Student: The target is a MafI family immunity protein from Streptomyces: MTQSQDLTPGGIEPLTAELLRLCRQLDRAERPEDLANILTPIVDRSHGALHLIAQIFDVIATTCADFALQDPYANDLQDLCCDAYSELATHRDRFNGLDEQFRTFSPDVTRIPRGQRPVRPW

The starting minibinder is: SEARRQELRRLKRQLKDLVRRFDRVEDPRSPDGLRAQRAQADAVEYALRLDREGVDGENADYLFRKLRAALAEQEAALDAA

This is the structural model for those sequences.
Amino acid sequence: MTQSQDLTPGGIEPLTAELLRLCRQLDRAERPEDLANILTPIVDRSHGALHLIAQIFDVIATTCADFALQDPYANDLQDLCCDAYSELATHRDRFNGLDEQFRTFSPDVTRIPRGQRPVRPW
Amino acid sequence: SEARRQELRRLKRQLKDLVRRFDRVEDPRSPDGLRAQRAQADAVEYALRLDREGVDGENADYLFRKLRAALAEQEAALDAA
Repeated sequence: MTQSQDLTPGGIEPLTAELLRLCRQLDRAERPEDLANILTPIVDRSHGALHLIAQIFDVIATTCADFALQDPYANDLQDLCCDAYSELATHRDRFNGLDEQFRTFSPDVTRIPRGQRPVRPW
Repeated sequence: SEARRQELRRLKRQLKDLVRRFDRVEDPRSPDGLRAQRAQADAVEYALRLDREGVDGENADYLFRKLRAALAEQEAALDAA
């Protein structure tokens, strides 16, 4: 860590833009296999987005324990982040294999015509 | 009460530690892994209800009992995994 630290002042924009892109790709999916392919990097237990979001809160909770040595208010934030980690990890596991479930559909299954679908605000 | 709030905090720390253990299970779809997953989901639900209904609410004794039982089941499943 001898170079300047990137504590991500500009790093959040690419993340939110990518999540929005995934929403649009999911809305454009025509067959169950299209959903499965997009879902794999979201639901993969080891490397998927849900796993990584849960890990973020676990990392924050660990860091809060260090801050609590100086300011006990950090214990309250630690509790919040521990709860978020446990809840997100549990939801992550409920969706483990959801992508595989969409791969079990007949390849003939497809959506209604585009003009009959709900309009999305994004 | 403060004693009950401290007890819930202790059980949530135990839950968090067991969640970390389950994250490291090599085969989470094994029979013991599925037991652990179900017990973990139950524990999270009972903890959430205690937060929403309060540790001194009408159902608090029942929820503490169920939360402790779910954590014990989760740990037993993880030990067997």

Tutor: All structures here are computed, as is every judgment that a change strengthens, weakens or preserves binding; nothing is measured.

Student: What happens with P28L, in a binder loop, and L48H, in helix 2?

Tutor: The pair is predicted to be tolerated, with no clear gain, so the starting design remains the running best. P28 rests against target R45, and L48 against target E87. The mutant's placement is uncertain, so whether those contacts survive is unknown.

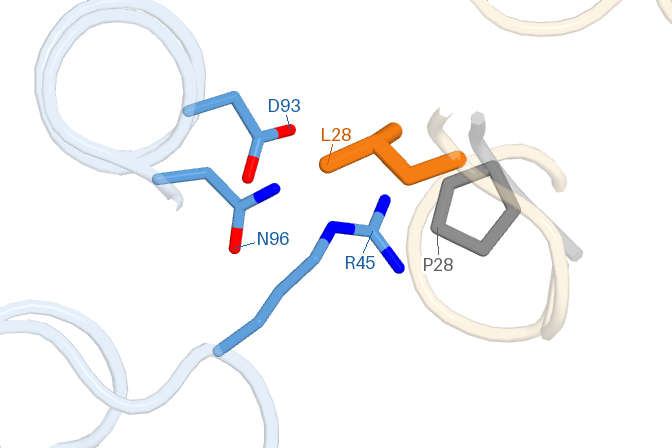
P28L near target R45, D93 and N96, with the old side chain gray, the new one orange and target residues blue. Each close-up shows one of several predicted models, with close polar atoms joined by dashes; only those that persist from model to model count as bonds in the text.

Student: What about R9L and V19A, both in helix 1?

Tutor: This mutant is predicted to bind more weakly. R9 forms a salt bridge with target D79, and V19 lies against target Y85 and S86. No reliable pose emerges, but leucine cannot pair with an acid, and alanine offers less packing surface.

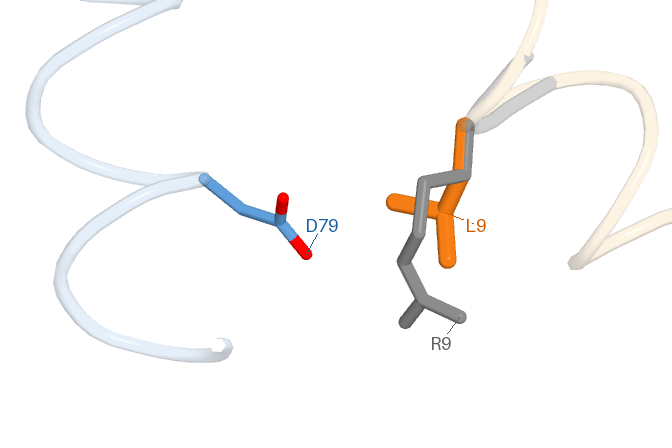
R9L beside target D79, with the mutant laid onto the earlier design's pose.

Student: And F22Y in helix 1 with R29V in the loop?

Tutor: Together they are predicted to be harmful. F22 packs against target D93 and hydrogen-bonds through its backbone to target R45, while R29 only grazes target N96 and G97. The mutant has no dependable placement, leaving the cause unclear.

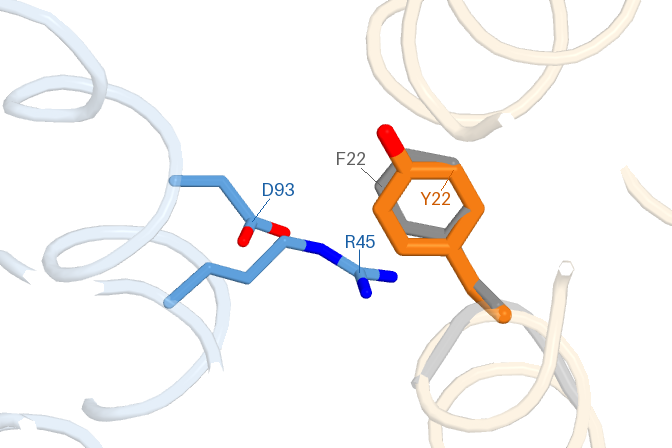
F22Y with target R45 and D93.

Student: How do L15M in helix 1 and D51S in helix 2 fare?

Tutor: They are predicted to be harmless, but are not kept. Methionine only brushes target S86, where leucine packs against it. Serine removes a negative charge near target D83 and makes no lasting contact. The effects may be small, or may cancel.

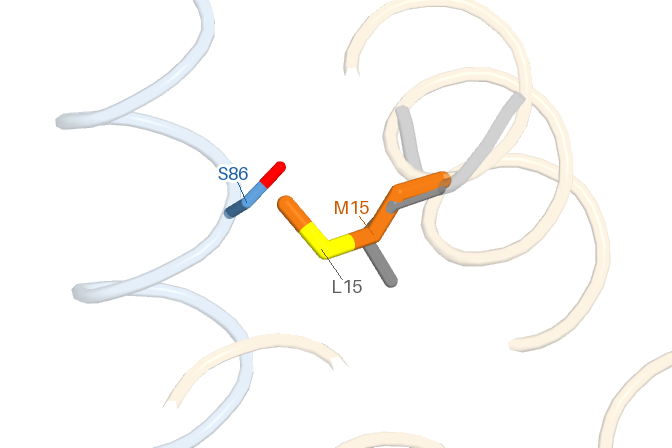
L15M next to target S86.

Student: Suppose the loop takes P28V and helix 3 takes R65E.

Tutor: That is predicted to be advantageous, and the mutant becomes the running best. The contacts don't explain it: valine rests on target R45 just as proline does, and binder position 65 has no steady partner on the target either way.

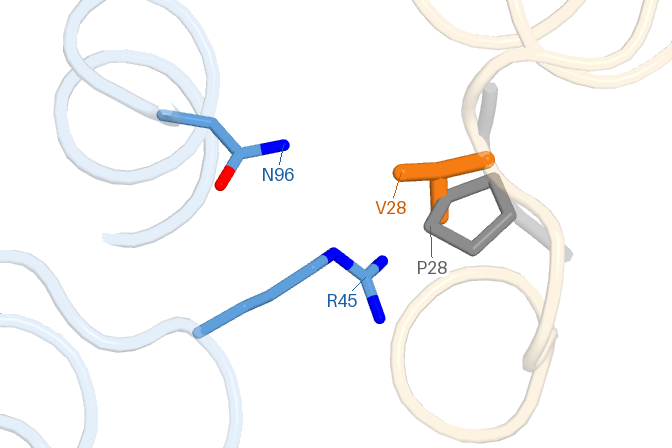
P28V with target R45 and N96.

Student: What comes of L15I in helix 1 and A41V in helix 2?

Tutor: This mutant is predicted to bind much more weakly. In the running best, L15 meets target S86 and A41 skims target T90. Both new side chains branch close to the backbone, which can strain a helix or crowd its neighbors, but without a trustworthy pose that is a guess.

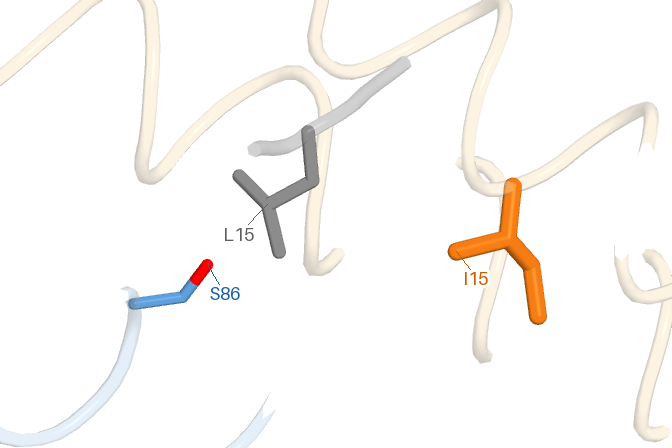
L15I by target S86, with the mutant laid onto the earlier design's pose.

Student: And A3E in helix 1 with L48R in helix 2?

Tutor: They are predicted to be highly advantageous, and both enter the running best. Position 3 makes no regular target contact before or after. Arginine packs against target E87, as leucine does. A positive charge plausibly suits that acidic neighbor, though no salt bridge appears and neither replacement is tested alone.

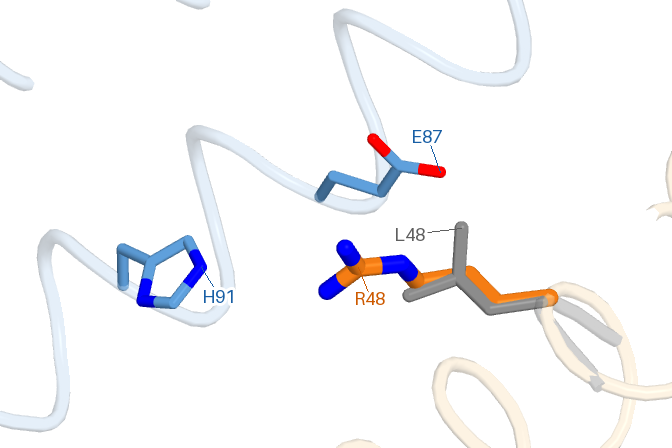
L48R with target E87 and H91.

Student: What do K16Y in helix 1 and E75K in helix 3 do?

Tutor: The mutant is predicted to bind more tightly and takes over as the running best. Tyrosine keeps lysine's packing on target C82 and Y85, and adds packing and a hydrogen bond with target D58. Binder position 75 has no stable target contact in either form.

Elsewhere, binder R13 settles against target Q78 and C82, and binder V44 against target T90. Binder R9, L15 and R20 lose contacts with target D76, S86 and T62, respectively. The tyrosine is a plausible contributor, but the gain belongs to the pair.

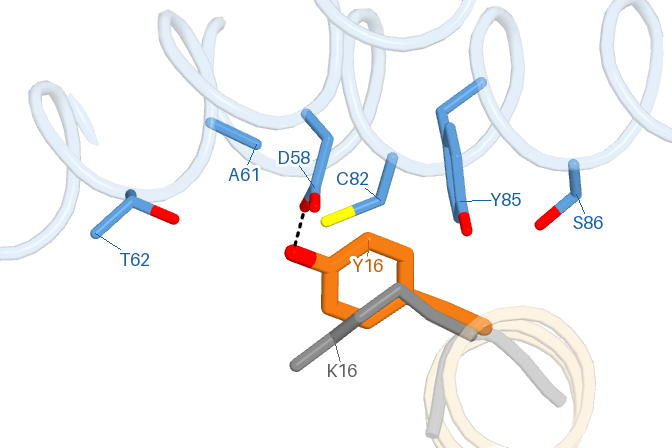
K16Y among target D58, A61, T62, C82, Y85 and S86.

Student: What if helix 1 takes R9Q and Y16F?

Tutor: Those replacements are predicted to be damaging. Glutamine hydrogen-bonds to target D79 but gives up the salt bridge. Phenylalanine preserves the ring's packing, yet lacks the hydroxyl to bond with target D58. Either loss could matter. Binder R20 regains its bond to target T62, while V44 slips off target T90.

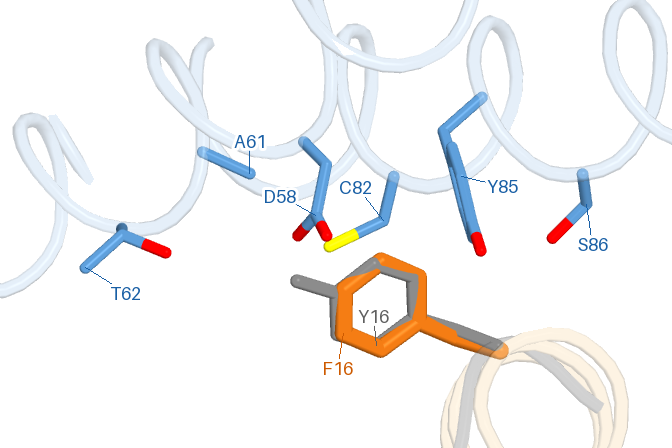
Y16F among target D58, A61, T62, C82, Y85 and S86.

Student: How about R13K and L15H, on the same helix?

Tutor: The combination is predicted to be harmful. Lysine retains the salt bridge to target D79, but loses arginine's hydrogen bond to target Q78 and its packing on target Q78 and C82. Histidine, like leucine, hardly reaches target S86. This suggests position 13 benefits from arginine's reach and broad tip as well as its charge.

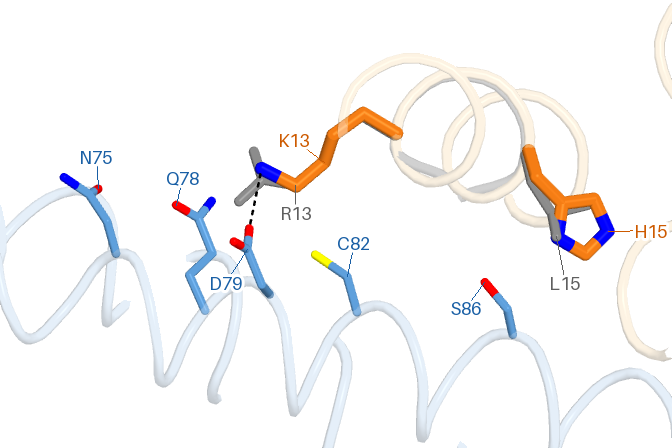
R13K and L15H with target N75, Q78, D79, C82 and S86.

Student: And V19L in helix 1 with V28A in the loop?

Tutor: This mutant is predicted to bind far more weakly. Leucine still lies on target Y85 and S86, adding a backbone hydrogen bond with the former, and alanine still meets target R45. Helix 1 gains some packing, but in helix 2, Q37 loses its bond to target D93's backbone, and Q40 and V44 lose target T90. The bulkier leucine may be levering that helix away.

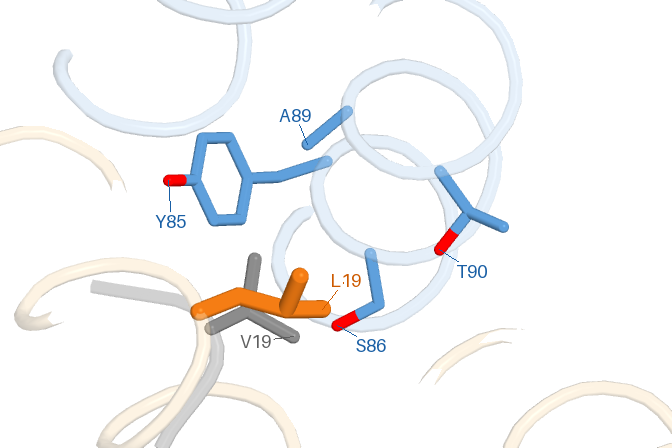
V19L with target Y85, S86, A89 and T90.

Student: What about Y16F with V19M?

Tutor: They are predicted to be very damaging. The modelled arrangement is too uncertain to read contacts from. Phenylalanine cannot make tyrosine's bond to target D58, and methionine may be too long for valine's place against target Y85 and S86.

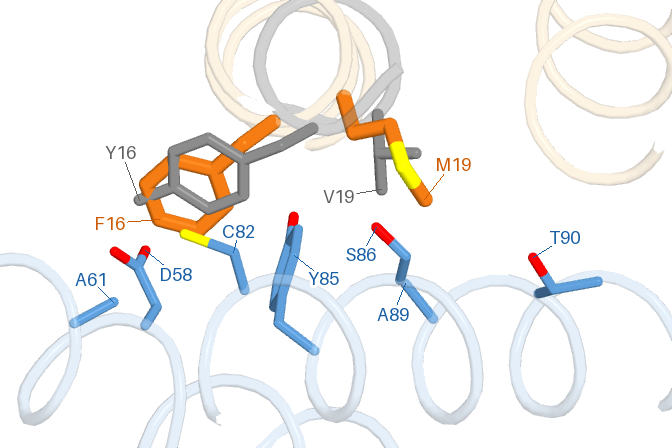
Y16F and V19M with target D58, A61, C82, Y85, S86, A89 and T90.

Student: How does helix 1 respond to R20L and D23N?

Tutor: That pair is predicted to be strongly harmful. Leucine still packs against target Y85 but forfeits the salt bridge to target D58. D23 bridges to target R45 and R92 and hydrogen-bonds to target Q55 and Y85. Asparagine manages only hydrogen bonds, with target R45, Y85 and R92. Losing the charge pairing at both positions probably explains the drop.

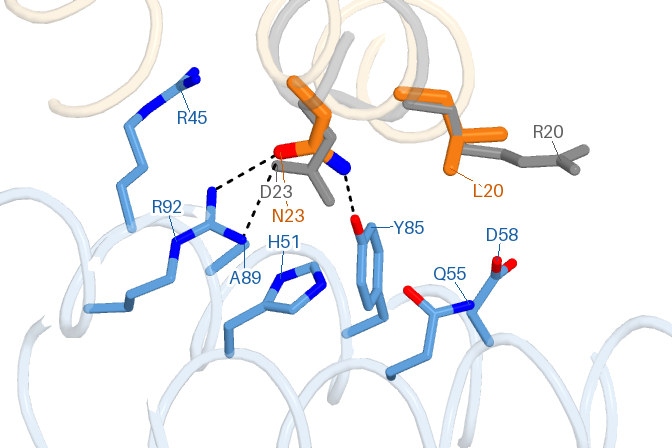
D23N and R20L with target R45, H51, Q55, D58, Y85, A89 and R92.

Student: And R9Y with V28P, which restores the loop's proline?

Tutor: The mutant is predicted to bind more weakly. Tyrosine lies against target D79 without a salt bridge, and proline keeps the contact with target R45. Binder R13 also loses its packing on target Q78 and C82, and binder V25 its backbone bond to target R45. Either replacement could be responsible.

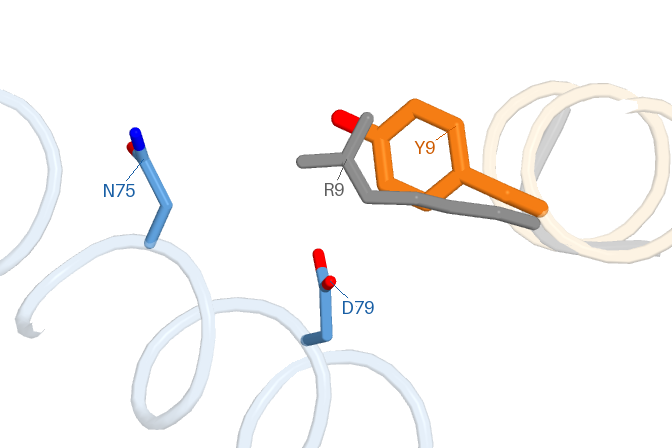
R9Y near target N75 and D79.

Student: What happens with V19Q and F22Y in helix 1?

Tutor: These are predicted to be severely damaging. Glutamine holds on to target Y85 but not S86, and binder V44 loses target T90. Tyrosine preserves position 22's backbone bond to target R45. Every mutant that changes V19 is predicted to suffer, suggesting a snug fit for valine, though each carries a second replacement.

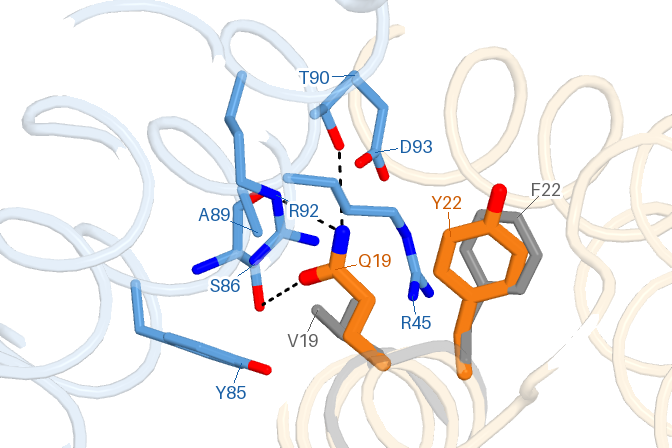
V19Q and F22Y with target R45, Y85, S86, A89, T90, R92 and D93.

Student: What does Y16F do alongside R20E?

Tutor: The mutant is predicted to bind much more weakly. Its position on the target is unresolved, but both original side chains engage target D58. Removing the hydroxyl and turning a positive partner negative would likely replace attraction with repulsion there.

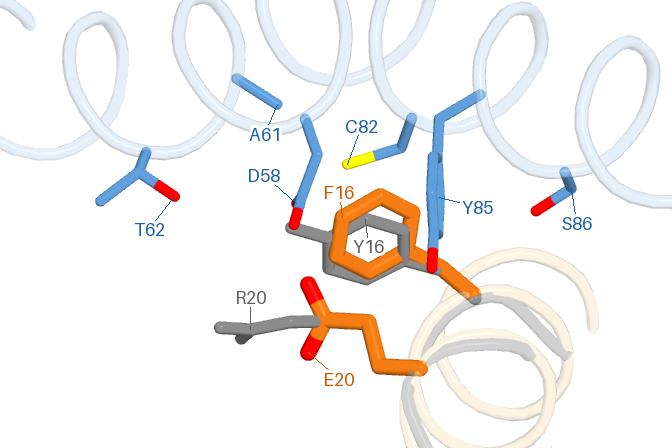
Y16F and R20E with target D58, A61, T62, C82, Y85 and S86, the mutant laid onto the earlier design's pose.

Student: And R9E with D23E?

Tutor: They are predicted to be harmful. E9 puts a negative charge beside target D79, in place of a salt bridge. E23 keeps its links to target Y85 and R92 but loses target R45 and Q55, and binder V25's backbone bond to target R45 goes too. Aspartate's shorter side chain seems to fit this cluster better.

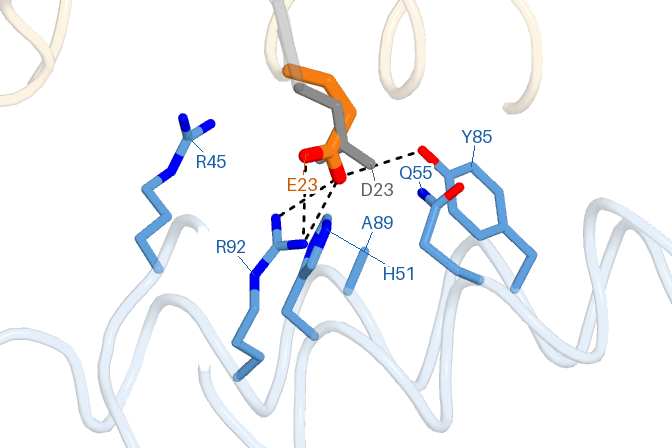
D23E with target R45, H51, Q55, Y85, A89 and R92.

Student: What about Q37L and V44S in helix 2?

Tutor: This pair is predicted to be highly damaging. Leucine packs against target D93 and R94 but cannot make glutamine's hydrogen bond to the backbone of target D93. Serine scarcely reaches target E87, whereas valine covers both that residue and target T90. Binder R29 also loses its salt bridge to target E100. Helix 2 appears to need its polar anchor, its packing, or both.

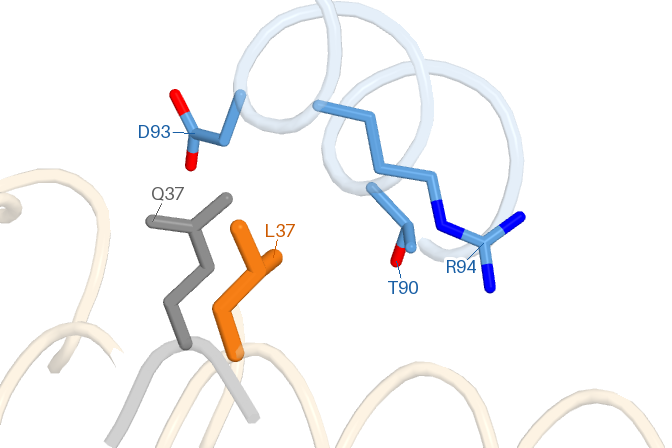
Q37L with target T90, D93 and R94.

Student: Which design comes out best overall?

Tutor: The one carrying A3E, K16Y, P28V, L48R, R65E and E75K. It has a confidently modelled interface and is predicted to bind much more tightly than the start: SEERRQELRRLKRQLYDLVRRFDRVEDVRSPDGLRAQRAQADAVEYARRLDREGVDGENADYLFEKLRAALAEQKAALDAA

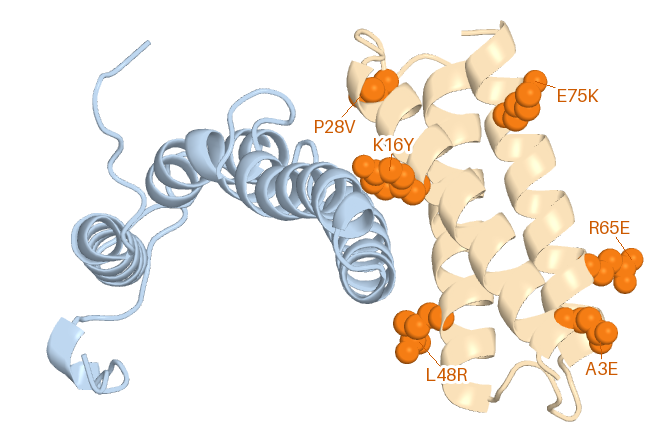
The final complex, with the target pale blue, the binder pale orange and side chains that differ from the start as orange spheres.

Student: So what does this target want from a binder?

Tutor: The predictions favor a helix 1 that matches the target's charges: arginines at binder positions 9 and 13 for target D79, lysine at 12 for target D83, arginine at 20 for target D58, and aspartate at 23 for target R45 and R92. Between them, they favor tyrosine at 16, packing on target C82 and Y85 while bonding to target D58, and a compact valine at 19.

In the loop, valine at 28 rests on target R45. On helix 2, they favor glutamines at 37 and 40 for hydrogen bonds to target D93 and T90, valine at 44 for packing, and arginine at 48, although its contact with target E87 does not persist in the final model.

They disfavor removing or reversing the paired charges, dropping the hydroxyl at 16, resizing position 19, and combining branched replacements at 15 and 41. Since replacements come in pairs, each single-position preference remains an inference.